Interviewer: The target is ejaculatory bulb-specific protein 3-like, from Tenthredinoidea: MKWYSASILIALIAAVVADQKTYTDKWDNLDVTPIFRNSRLFLNYKECILGKRVTGCPQEAVELKRVIPEALSTRCAKCSDKQKDKMKDILEKICAEQPESFKEFLDRFDPTGEHRVAYEDKFGKLKGNC

The starting design is an antibody Fv, numbered sequentially along each chain: VH: QVQLLESGAELARPGASVKLSCKASGYTFRSYFMQWVRQRPGQGLEWIGAIILLRGTTRYSQKFKGKATLTADTSSSTASMQLSSLASEDSAVYYCARGLGHLDYWGQGTSVTVSS VL: DIQMTQSPSSLSASLGGKVTITCKANQDIREHVAWYQHKPGKGPRLLIYYSYFLQSGISSRFSGSGSGRDYSFSISNLEPEDAATYYCLQYRSKHSTFGGGTKLEIK

Backbone model:
């Protein structure tokens, strides 16, 4: 399960550079629901991505943490339309089900709110308790 | 390509006001913050403030509250800064810069000289 | 406001060498630091953001690192065009703050 989640995100990011093609569709069917249903698994990935834990982190969480600032800085320029939709669905799920964690992610990666403003202007407002 | 073109040099007397402009092109103007920075002769860079175009709100460094007023006109893609009650210490080069947390693209700078 | 203490204020280095400049914040800024190159008569140029990301179009001779309150910026294989003043900027808070700057001379 954790191999699928990290491998999918890494491959999605890497595929955009080569030919101006979108990421491959092999990641579009990843089901992230088990991560949200397992509070210990969710917490472990969250703490690694937030940098509250630096030991015992899966390579996938370390790589995701590294990539998030670039994705914010480019307004997801390396994302396909399907990947933008999936990212929006995941963000809205965190906003709805884990609103305190959503605030922690914003404070960590977008503390001035500037990326959120630019994102919502382009992609519409996120639904939920955030 | 992102370009920020600032207005020309200003010469002012103490107590006067000047208005500097920054015309943006090559991106969706309203999506980003516009921020302002100055550099006095022989000094480092100082952050002045930012305008949040979608919300029409502003942020100011405490030092520049009452000195600087930030506005924008989205129809002309132009941000402006008015400097009031000018004094000799306001002589500087003033920059506009596009913001996404950090300042990724900058104008060429506008020189303001305050002399009696 | 968050204060940024940048060091050194000036330095000289030889072509082909390496230099390192540091910035220390008075509180945790969670990697929200950017590094700029500034030459007279031009606007500053963004080199590094978020502590370690290289801006698009910038040479990999420039690098950044650090976390918490302590951040470093390095230039390797120095070239004559690297002569400039370098600044860190914190953007953790809504009121950004520059470091005092480092003037680099190439001898």
């Amino acid at each position: 399960m954790k191999w699928y989640s990290a491998s999918i995100l890494i491959a999605l990011i890497a595929a955009v550079v080569a030919d101006q093609k979108t990421y491959t569709d092999k990641w579009d069917n990843l089901d992230v629901t088990p991560i949200f249903r397992n509070s210990r698994l969710f917490l472990n990935y969250k703490e690694c991505i937030l940098g509250k834990r630096v030991t015992g982190c899966p390579q996938e969480a370390v790589e995701l943490k590294r990539v998030i600032p670039e994705a914010l800085s480019t307004r997801c320029a390396k994302c396909s339309d399907k990947q933008k939709d999936k990212m929006k669905d995941i963000l809205e799920k965190i906003c709805a089900e884990q609103p305190e964690s959503f605030k922690e992610f914003l404070d960590r990666f977008d503390p001035t709110g500037e990326h959120r403003v630019a994102y919502e202007d382009k992609f519409g407002k996120l639904k939920g308790n955030c | 390509q992102v370009q920020l073109l600032e207005s020309g040099a200003e010469l002012a007397r103490p107590g006067a006001s000047v208005k500097l402009s920054c015309k943006a092109s090559g991106y969706t103007f309203r999506s980003y913050f516009m921020q302002w920075v100055r550099q006095r002769p022989g000094q480092g860079l100082e952050w002045i403030g930012a305008i949040i175009l979608l919300r029409g709100t502003t942020r100011y460094s405490q030092k520049f509250k009452g000195k600087a007023t930030l506005t924008a006109d989205t129809s002309s893609s132009t941000a402006s800064m008015q400097l009031s009650s000018l004094a000799s210490e306001d002589s500087a080069v003033y920059y506009c810069a596009r913001g996404l947390g950090h300042l990724d693209y900058w104008g060429q700078g506008t020189s303001v000289t305050v002399s009696s | 406001d968050i204060q940024m203490t940048q060091s050194p204020s000036s330095l000289s280095a030889s072509l082909g060498g390496k230099v390192t400049i540091t910035c220390k914040a008075n509180q945790d800024i969670r990697e929200h630091v950017a590094w700029y190159q500034h030459k007279p008569g031009k606007g500053p140029r963004l080199l590094i953001y978020y502590s370690y990301f290289l801006q698009s179009g910038i040479s990999s001779r420039f690098s950044g690192s650090g976390s918490g309150r302590d951040y470093s910026f390095s230039i390797s294989n120095l070239e004559p065009e690297d002569a400039a003043t370098y600044y860190c900027l914190q953007y953790r808070s809504k009121h950004s703050t520059f470091g005092g700057g480092t003037k680099l001379e190439i001898k």

How does it sit?

Designer: All structures and binding effects here are computed, not measured. The heavy chain meets target S73, R75 and the stretch from T112 to D121. The light chain covers target R66, P69, E70 and P111, and forms salt bridges with D107 and R108.

Interviewer: Heavy-chain I52, in CDR-H2, has no steady target contact. Could I52Y weaken the interaction?

Designer: Unlikely; it should strengthen it, so this becomes the reference. Tyrosine packs on target V117 and D121 and hydrogen-bonds to D121, probably helped by its reach and hydroxyl. Heavy-chain R55 takes over the D121 salt bridge from heavy-chain R30.

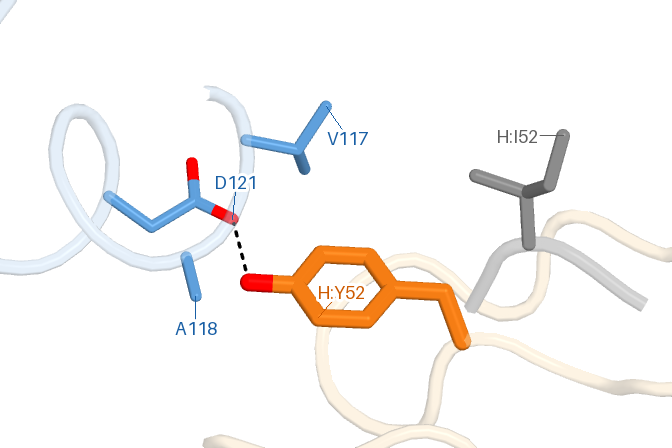
Heavy-chain I52Y is shown near target V117, A118 and D121, with the old side chain gray, the new one orange and target residues blue. Here and below, any dashes link polar atoms that lie close in one sampled model; the text goes by what most predictions agree on, which may be fewer bonds.

Interviewer: Light-chain H32, in CDR-L1, rests on target F109 and P111. Tell me whether H32L affects binding.

Designer: It seems to: predicted binding weakens greatly. Leucine keeps P111 but loses F109, so the flat, polar histidine ring may fit this spot better.

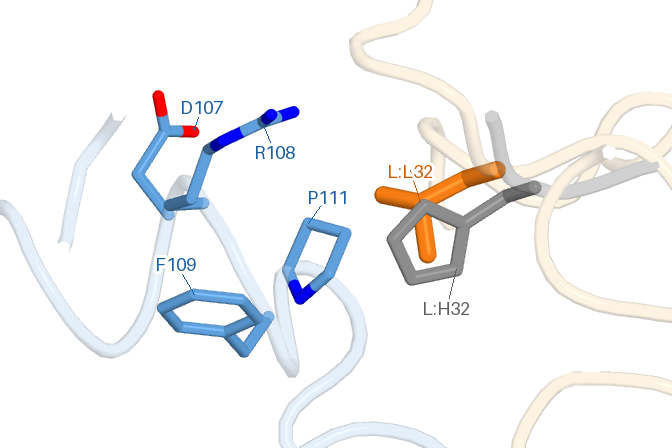
Light-chain H32L is shown with target D107, R108, F109 and P111.

Interviewer: Light-chain R30 pairs with target D107 but lies against the like-charged R108. Light-chain S96, in CDR-L3, has no steady contact. Is R30L with S96P predicted to strengthen or weaken binding?

Designer: Predicted to strengthen it, and both carry forward. Leucine packs on R108 without repulsion, although both light-chain salt bridges to D107 disappear. Proline makes no steady contact but might stiffen its loop. Neither edit can take sole credit.

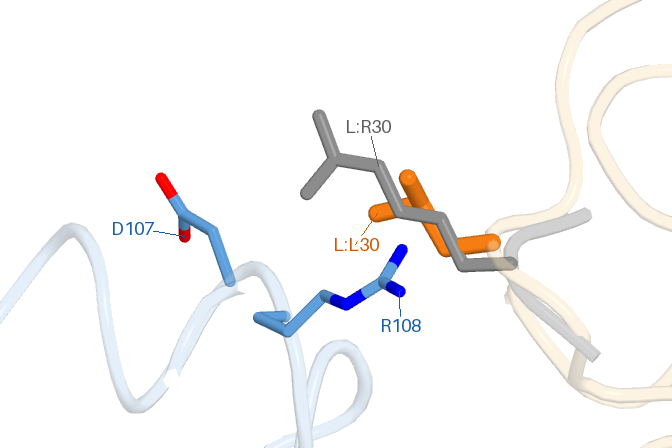
Light-chain R30L is shown with target D107 and R108.

Interviewer: Heavy-chain H102, in CDR-H3, only grazes target S73. What does H102V do?

Designer: Nothing notable; predicted binding holds steady, and the reference stays. Valine has no lasting contact, and there was probably little to lose.

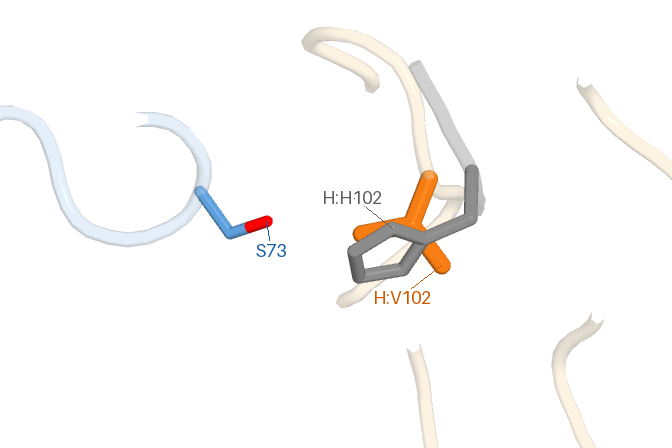
Heavy-chain H102V is shown with target S73.

Interviewer: Heavy-chain G101 makes a backbone hydrogen bond to target E114. Light-chain F53 lies on target P69 and E70, and light-chain K94 on T112. Briefly, what is the expected effect of G101L, F53W and K94T together?

Designer: They are expected to diminish binding sharply. Tryptophan shifts toward target R66 and V67, and threonine keeps T112. Leucine loses the E114 bond, while neighboring heavy-chain L100 loses E114 and A118. Crowding in CDR-H3 is plausible but unproven.

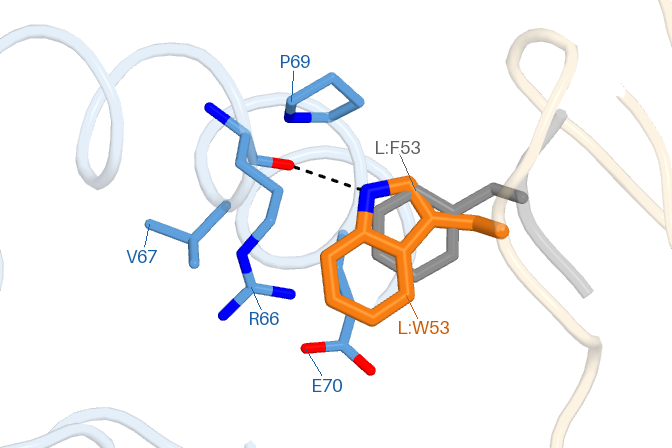
Light-chain F53W is shown with target R66, V67, P69 and E70.

Interviewer: Heavy-chain S31, in CDR-H1, bonds through its backbone to target R75. Light-chain F53 covers target P69 and E70, and light-chain R92 touches P111. Rate S31T, F53L and R92Y together as positive, negative or null for affinity.

Designer: Positive, most likely, and all three enter the reference. Threonine adds a side-chain hydrogen bond to R75, while leucine and tyrosine keep their predecessors' contacts. That bond may help, but its share is unknown.

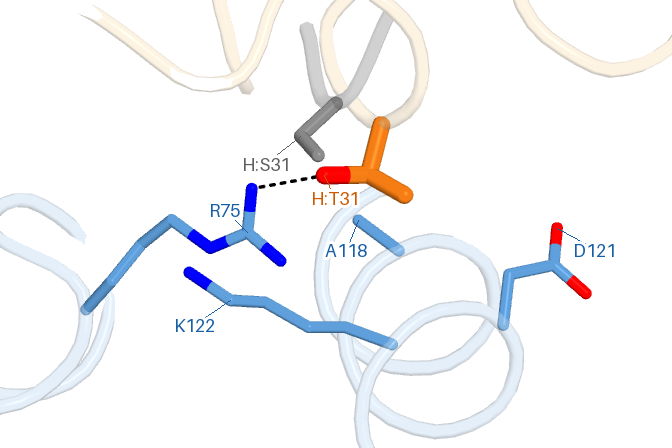
Heavy-chain S31T is shown with target R75, A118, D121 and K122.

Interviewer: Heavy-chain T31 bonds to target R75, and heavy-chain L100 nestles among R75, E114, H115 and A118. Light-chain Y92 rests on target P111. Could T31D, L100K and Y92V weaken the interaction?

Designer: Yes, they likely weaken it. Aspartate trades the side-chain bond to R75 for a salt bridge with target K122, and valine keeps P111. Lysine merely brushes H115, so lost packing may be the cost.

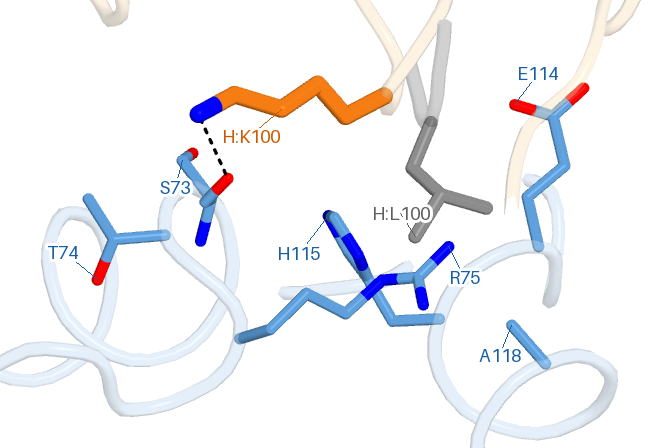
Heavy-chain L100K is shown with target S73, T74, R75, E114, H115 and A118.

Interviewer: Heavy-chain Y52 engages target V117 and D121, while light-chain Y52 skims target R66. Tell me whether Y52W in both chains affects binding.

Designer: It seems to: modelled binding weakens. The light-chain tryptophan packs on R66. The heavy-chain one lies on target E114 and V117 but loses D121, and heavy-chain G101 loses its E114 bond. Extra bulk apparently cannot replace those bonds.

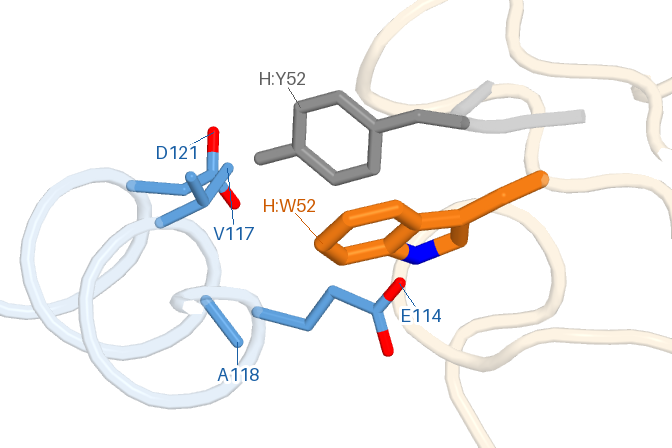
Heavy-chain Y52W is shown with target E114, V117, A118 and D121.

Interviewer: Is heavy-chain Y52S alone, at that same V117 and D121 contact, predicted to strengthen or weaken binding?

Designer: Predicted to weaken it. Serine has no steady contact, and heavy-chain T31 loses its bonds to target R75. A hydroxyl seems of little use without the ring's reach.

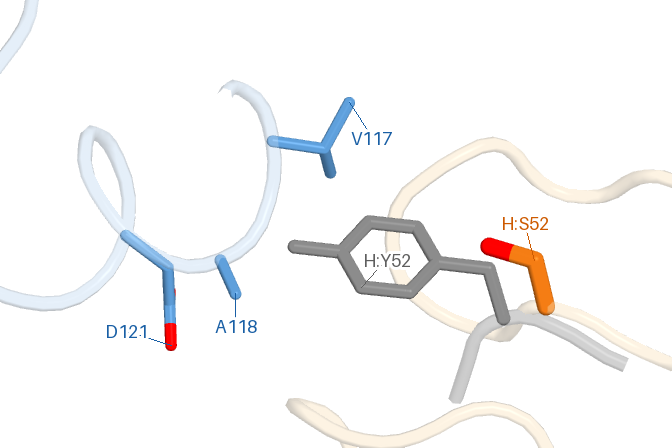
Heavy-chain Y52S is shown with target V117, A118 and D121.

Interviewer: In the light chain, L30 packs on target R108, E31 forms a salt bridge with it, and L53 covers target P69 and E70. What do L30Y, E31K and L53I do?

Designer: They weaken predicted binding severely. No reliable bound arrangement emerges, so the new contacts are unknown. Lysine facing R108 could be repelled, but that is conjecture.

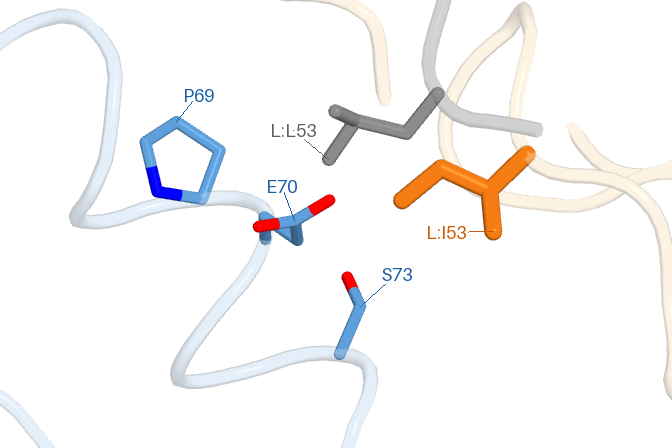
Light-chain L53I is shown with target P69, E70 and S73.

Interviewer: What is the expected effect of light-chain L30R alone, replacing the leucine against target R108?

Designer: Essentially none is expected, so leucine stays. Arginine still packs on R108, and a hydrogen bond to the target D107 backbone may offset the repulsion. The earlier gain may therefore owe something to light-chain S96P, though the background has since changed.

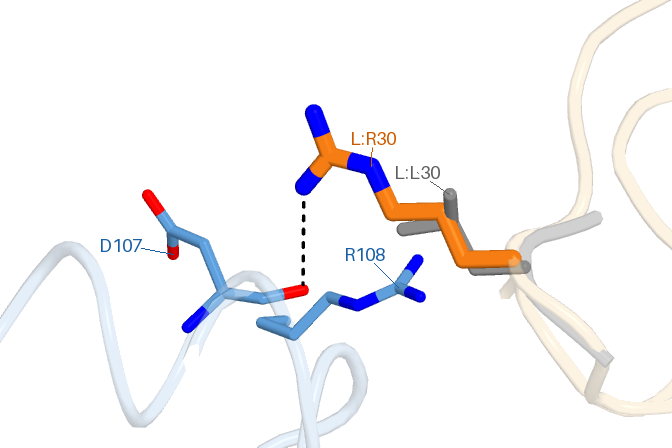
Light-chain L30R is shown with target D107 and R108.

Interviewer: Heavy-chain L100 touches target R75, E114, H115 and A118, and light-chain L30 touches R108. Rate L100F with L30F for affinity.

Designer: Negative, most likely. The heavy-chain phenylalanine gains target S73 but loses E114, while the light-chain one keeps R108 and adds a backbone bond to it. These contacts don't clearly explain the decline.

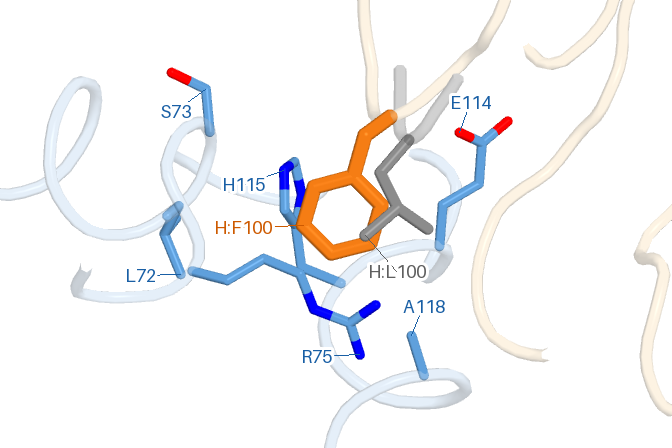
Heavy-chain L100F is shown with target L72, S73, R75, E114, H115 and A118.

Interviewer: Heavy-chain Y52 hydrogen-bonds to target D121, light-chain E31 pairs with R108, and light-chain Y52 grazes R66. Could heavy-chain Y52F with light-chain E31D and Y52I weaken the interaction?

Designer: Yes, they likely do. The light-chain contacts persist, but phenylalanine holds only target V117, and heavy-chain R55 loses its D121 salt bridge. Together with the serine and tryptophan results, this suggests heavy-chain 52 needs both ring and hydroxyl.

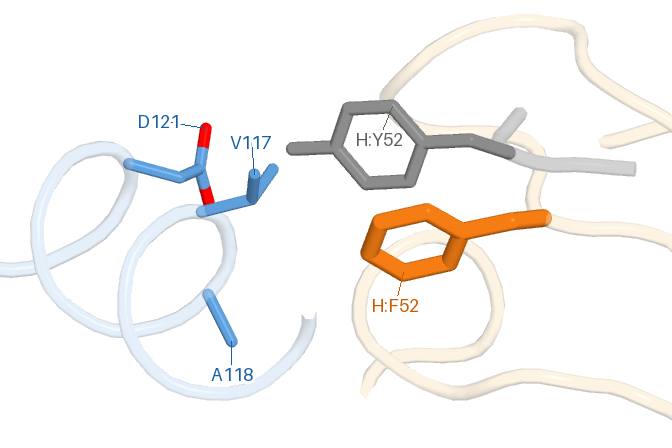
Heavy-chain Y52F is shown with target V117, A118 and D121.

Interviewer: Light-chain L30 lies on target R108, and light-chain H32 on F109 and P111. Tell me whether L30N with H32N affects binding.

Designer: It seems to: predicted binding weakens. The asparagines add hydrogen bonds to target D107 and the R108 backbone, yet F109 packing disappears, as it does with H32L. That packing may matter more.

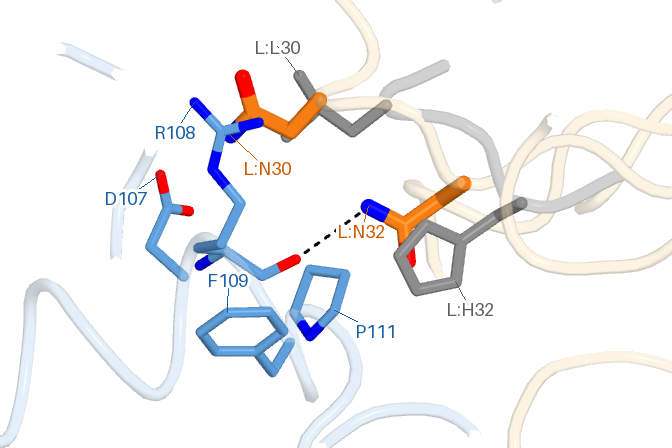
Light-chain H32N and L30N are shown with target D107, R108, F109 and P111.

Interviewer: Heavy-chain T31 bonds to target R75, heavy-chain R55 pairs with D121, and light-chain Y92 rests on P111. Are T31S, R55T and Y92R predicted to strengthen or weaken binding?

Designer: Predicted to weaken it. Arginine keeps P111, serine switches from R75 to D121, and the new threonine makes no steady contact. Heavy-chain R30 picks up the D121 salt bridge, but heavy-chain Y52 loses that residue. The rearranged network is a plausible cause.

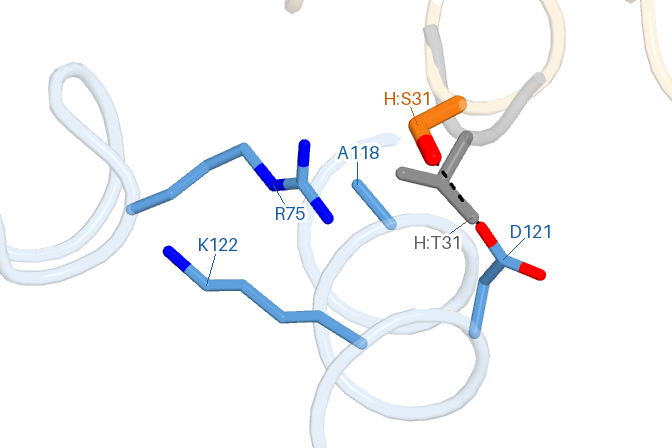
Heavy-chain T31S is shown with target R75, A118, D121 and K122.

Interviewer: Heavy-chain T31 and L100 both touch target R75, and L100 also reaches E114, H115 and A118. What do T31Q and L100D do?

Designer: They weaken computed binding greatly. Glutamine retains only the backbone bond. Aspartate forms a salt bridge with R75 but gives up leucine's packing. As with lysine, a charge seems a poor substitute here.

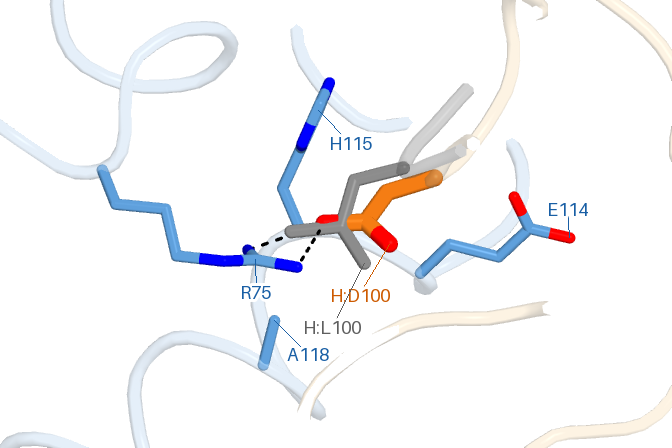
Heavy-chain L100D is shown with target R75, E114, H115 and A118.

Interviewer: Heavy-chain T31 bonds to target R75 through backbone and side chain, while light-chain S93 brushes T112. What is the expected effect of T31I with S93R?

Designer: They are expected to diminish binding. Arginine gains a salt bridge with target D107, and isoleucine packs on target K122. The side-chain bond to R75 is lost, however, which may outweigh both.

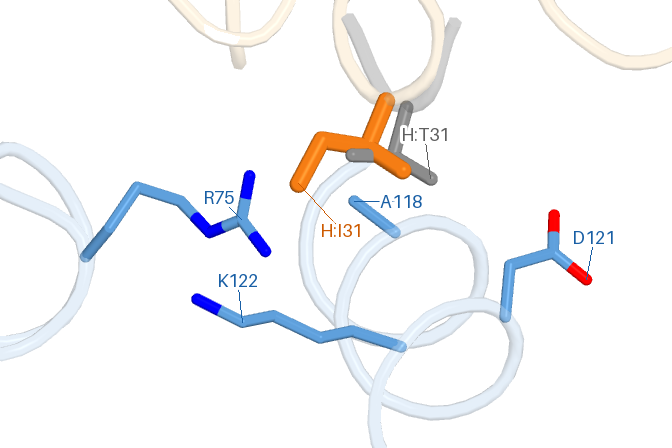
Heavy-chain T31I is shown with target R75, A118, D121 and K122.

Interviewer: Which design is best overall?

Designer: The reference with heavy-chain S31T and I52Y and light-chain R30L, F53L, R92Y and S96P. It is predicted to bind far better than the start, with a confidently modelled interface.

Its sequence is: VH: QVQLLESGAELARPGASVKLSCKASGYTFRTYFMQWVRQRPGQGLEWIGAIYLLRGTTRYSQKFKGKATLTADTSSSTASMQLSSLASEDSAVYYCARGLGHLDYWGQGTSVTVSS VL: DIQMTQSPSSLSASLGGKVTITCKANQDILEHVAWYQHKPGKGPRLLIYYSYLLQSGISSRFSGSGSGRDYSFSISNLEPEDAATYYCLQYYSKHPTFGGGTKLEIK

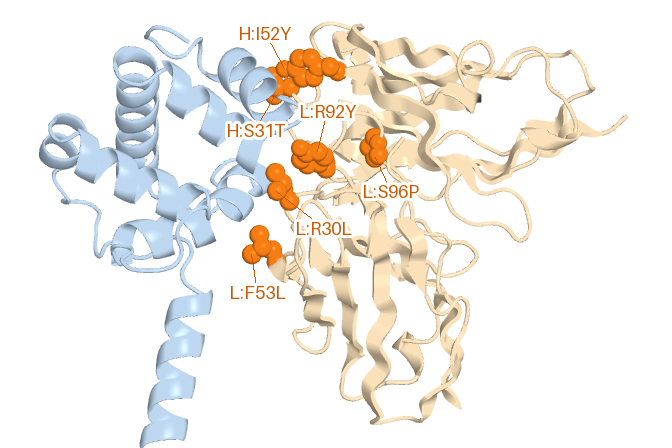
The whole final complex is shown with the target pale blue, the binder pale orange and side chains that differ from the start as orange spheres.

Interviewer: What does this target want from a binder?

Designer: In the heavy chain, the predictions favor tyrosine at 52 for target V117 and D121, with arginine at 55 alongside. They favor threonine at 31 for target R75, leucine at 100 against H115 and A118, and glycine at 101 beside E114.

In the light chain, they favor histidine at 32 on target F109 and P111, and an acid at 31 facing R108. Leucine at 53 and tyrosine at 92 accompany a gain, while 30 accepts leucine or arginine.

They disfavor replacing heavy-chain Y52 or light-chain H32, and trading close packing for extra salt bridges or hydrogen bonds. Charge at heavy-chain 100, bulk at heavy-chain 101 and lysine at light-chain 31 also look risky, though each appears only alongside other edits.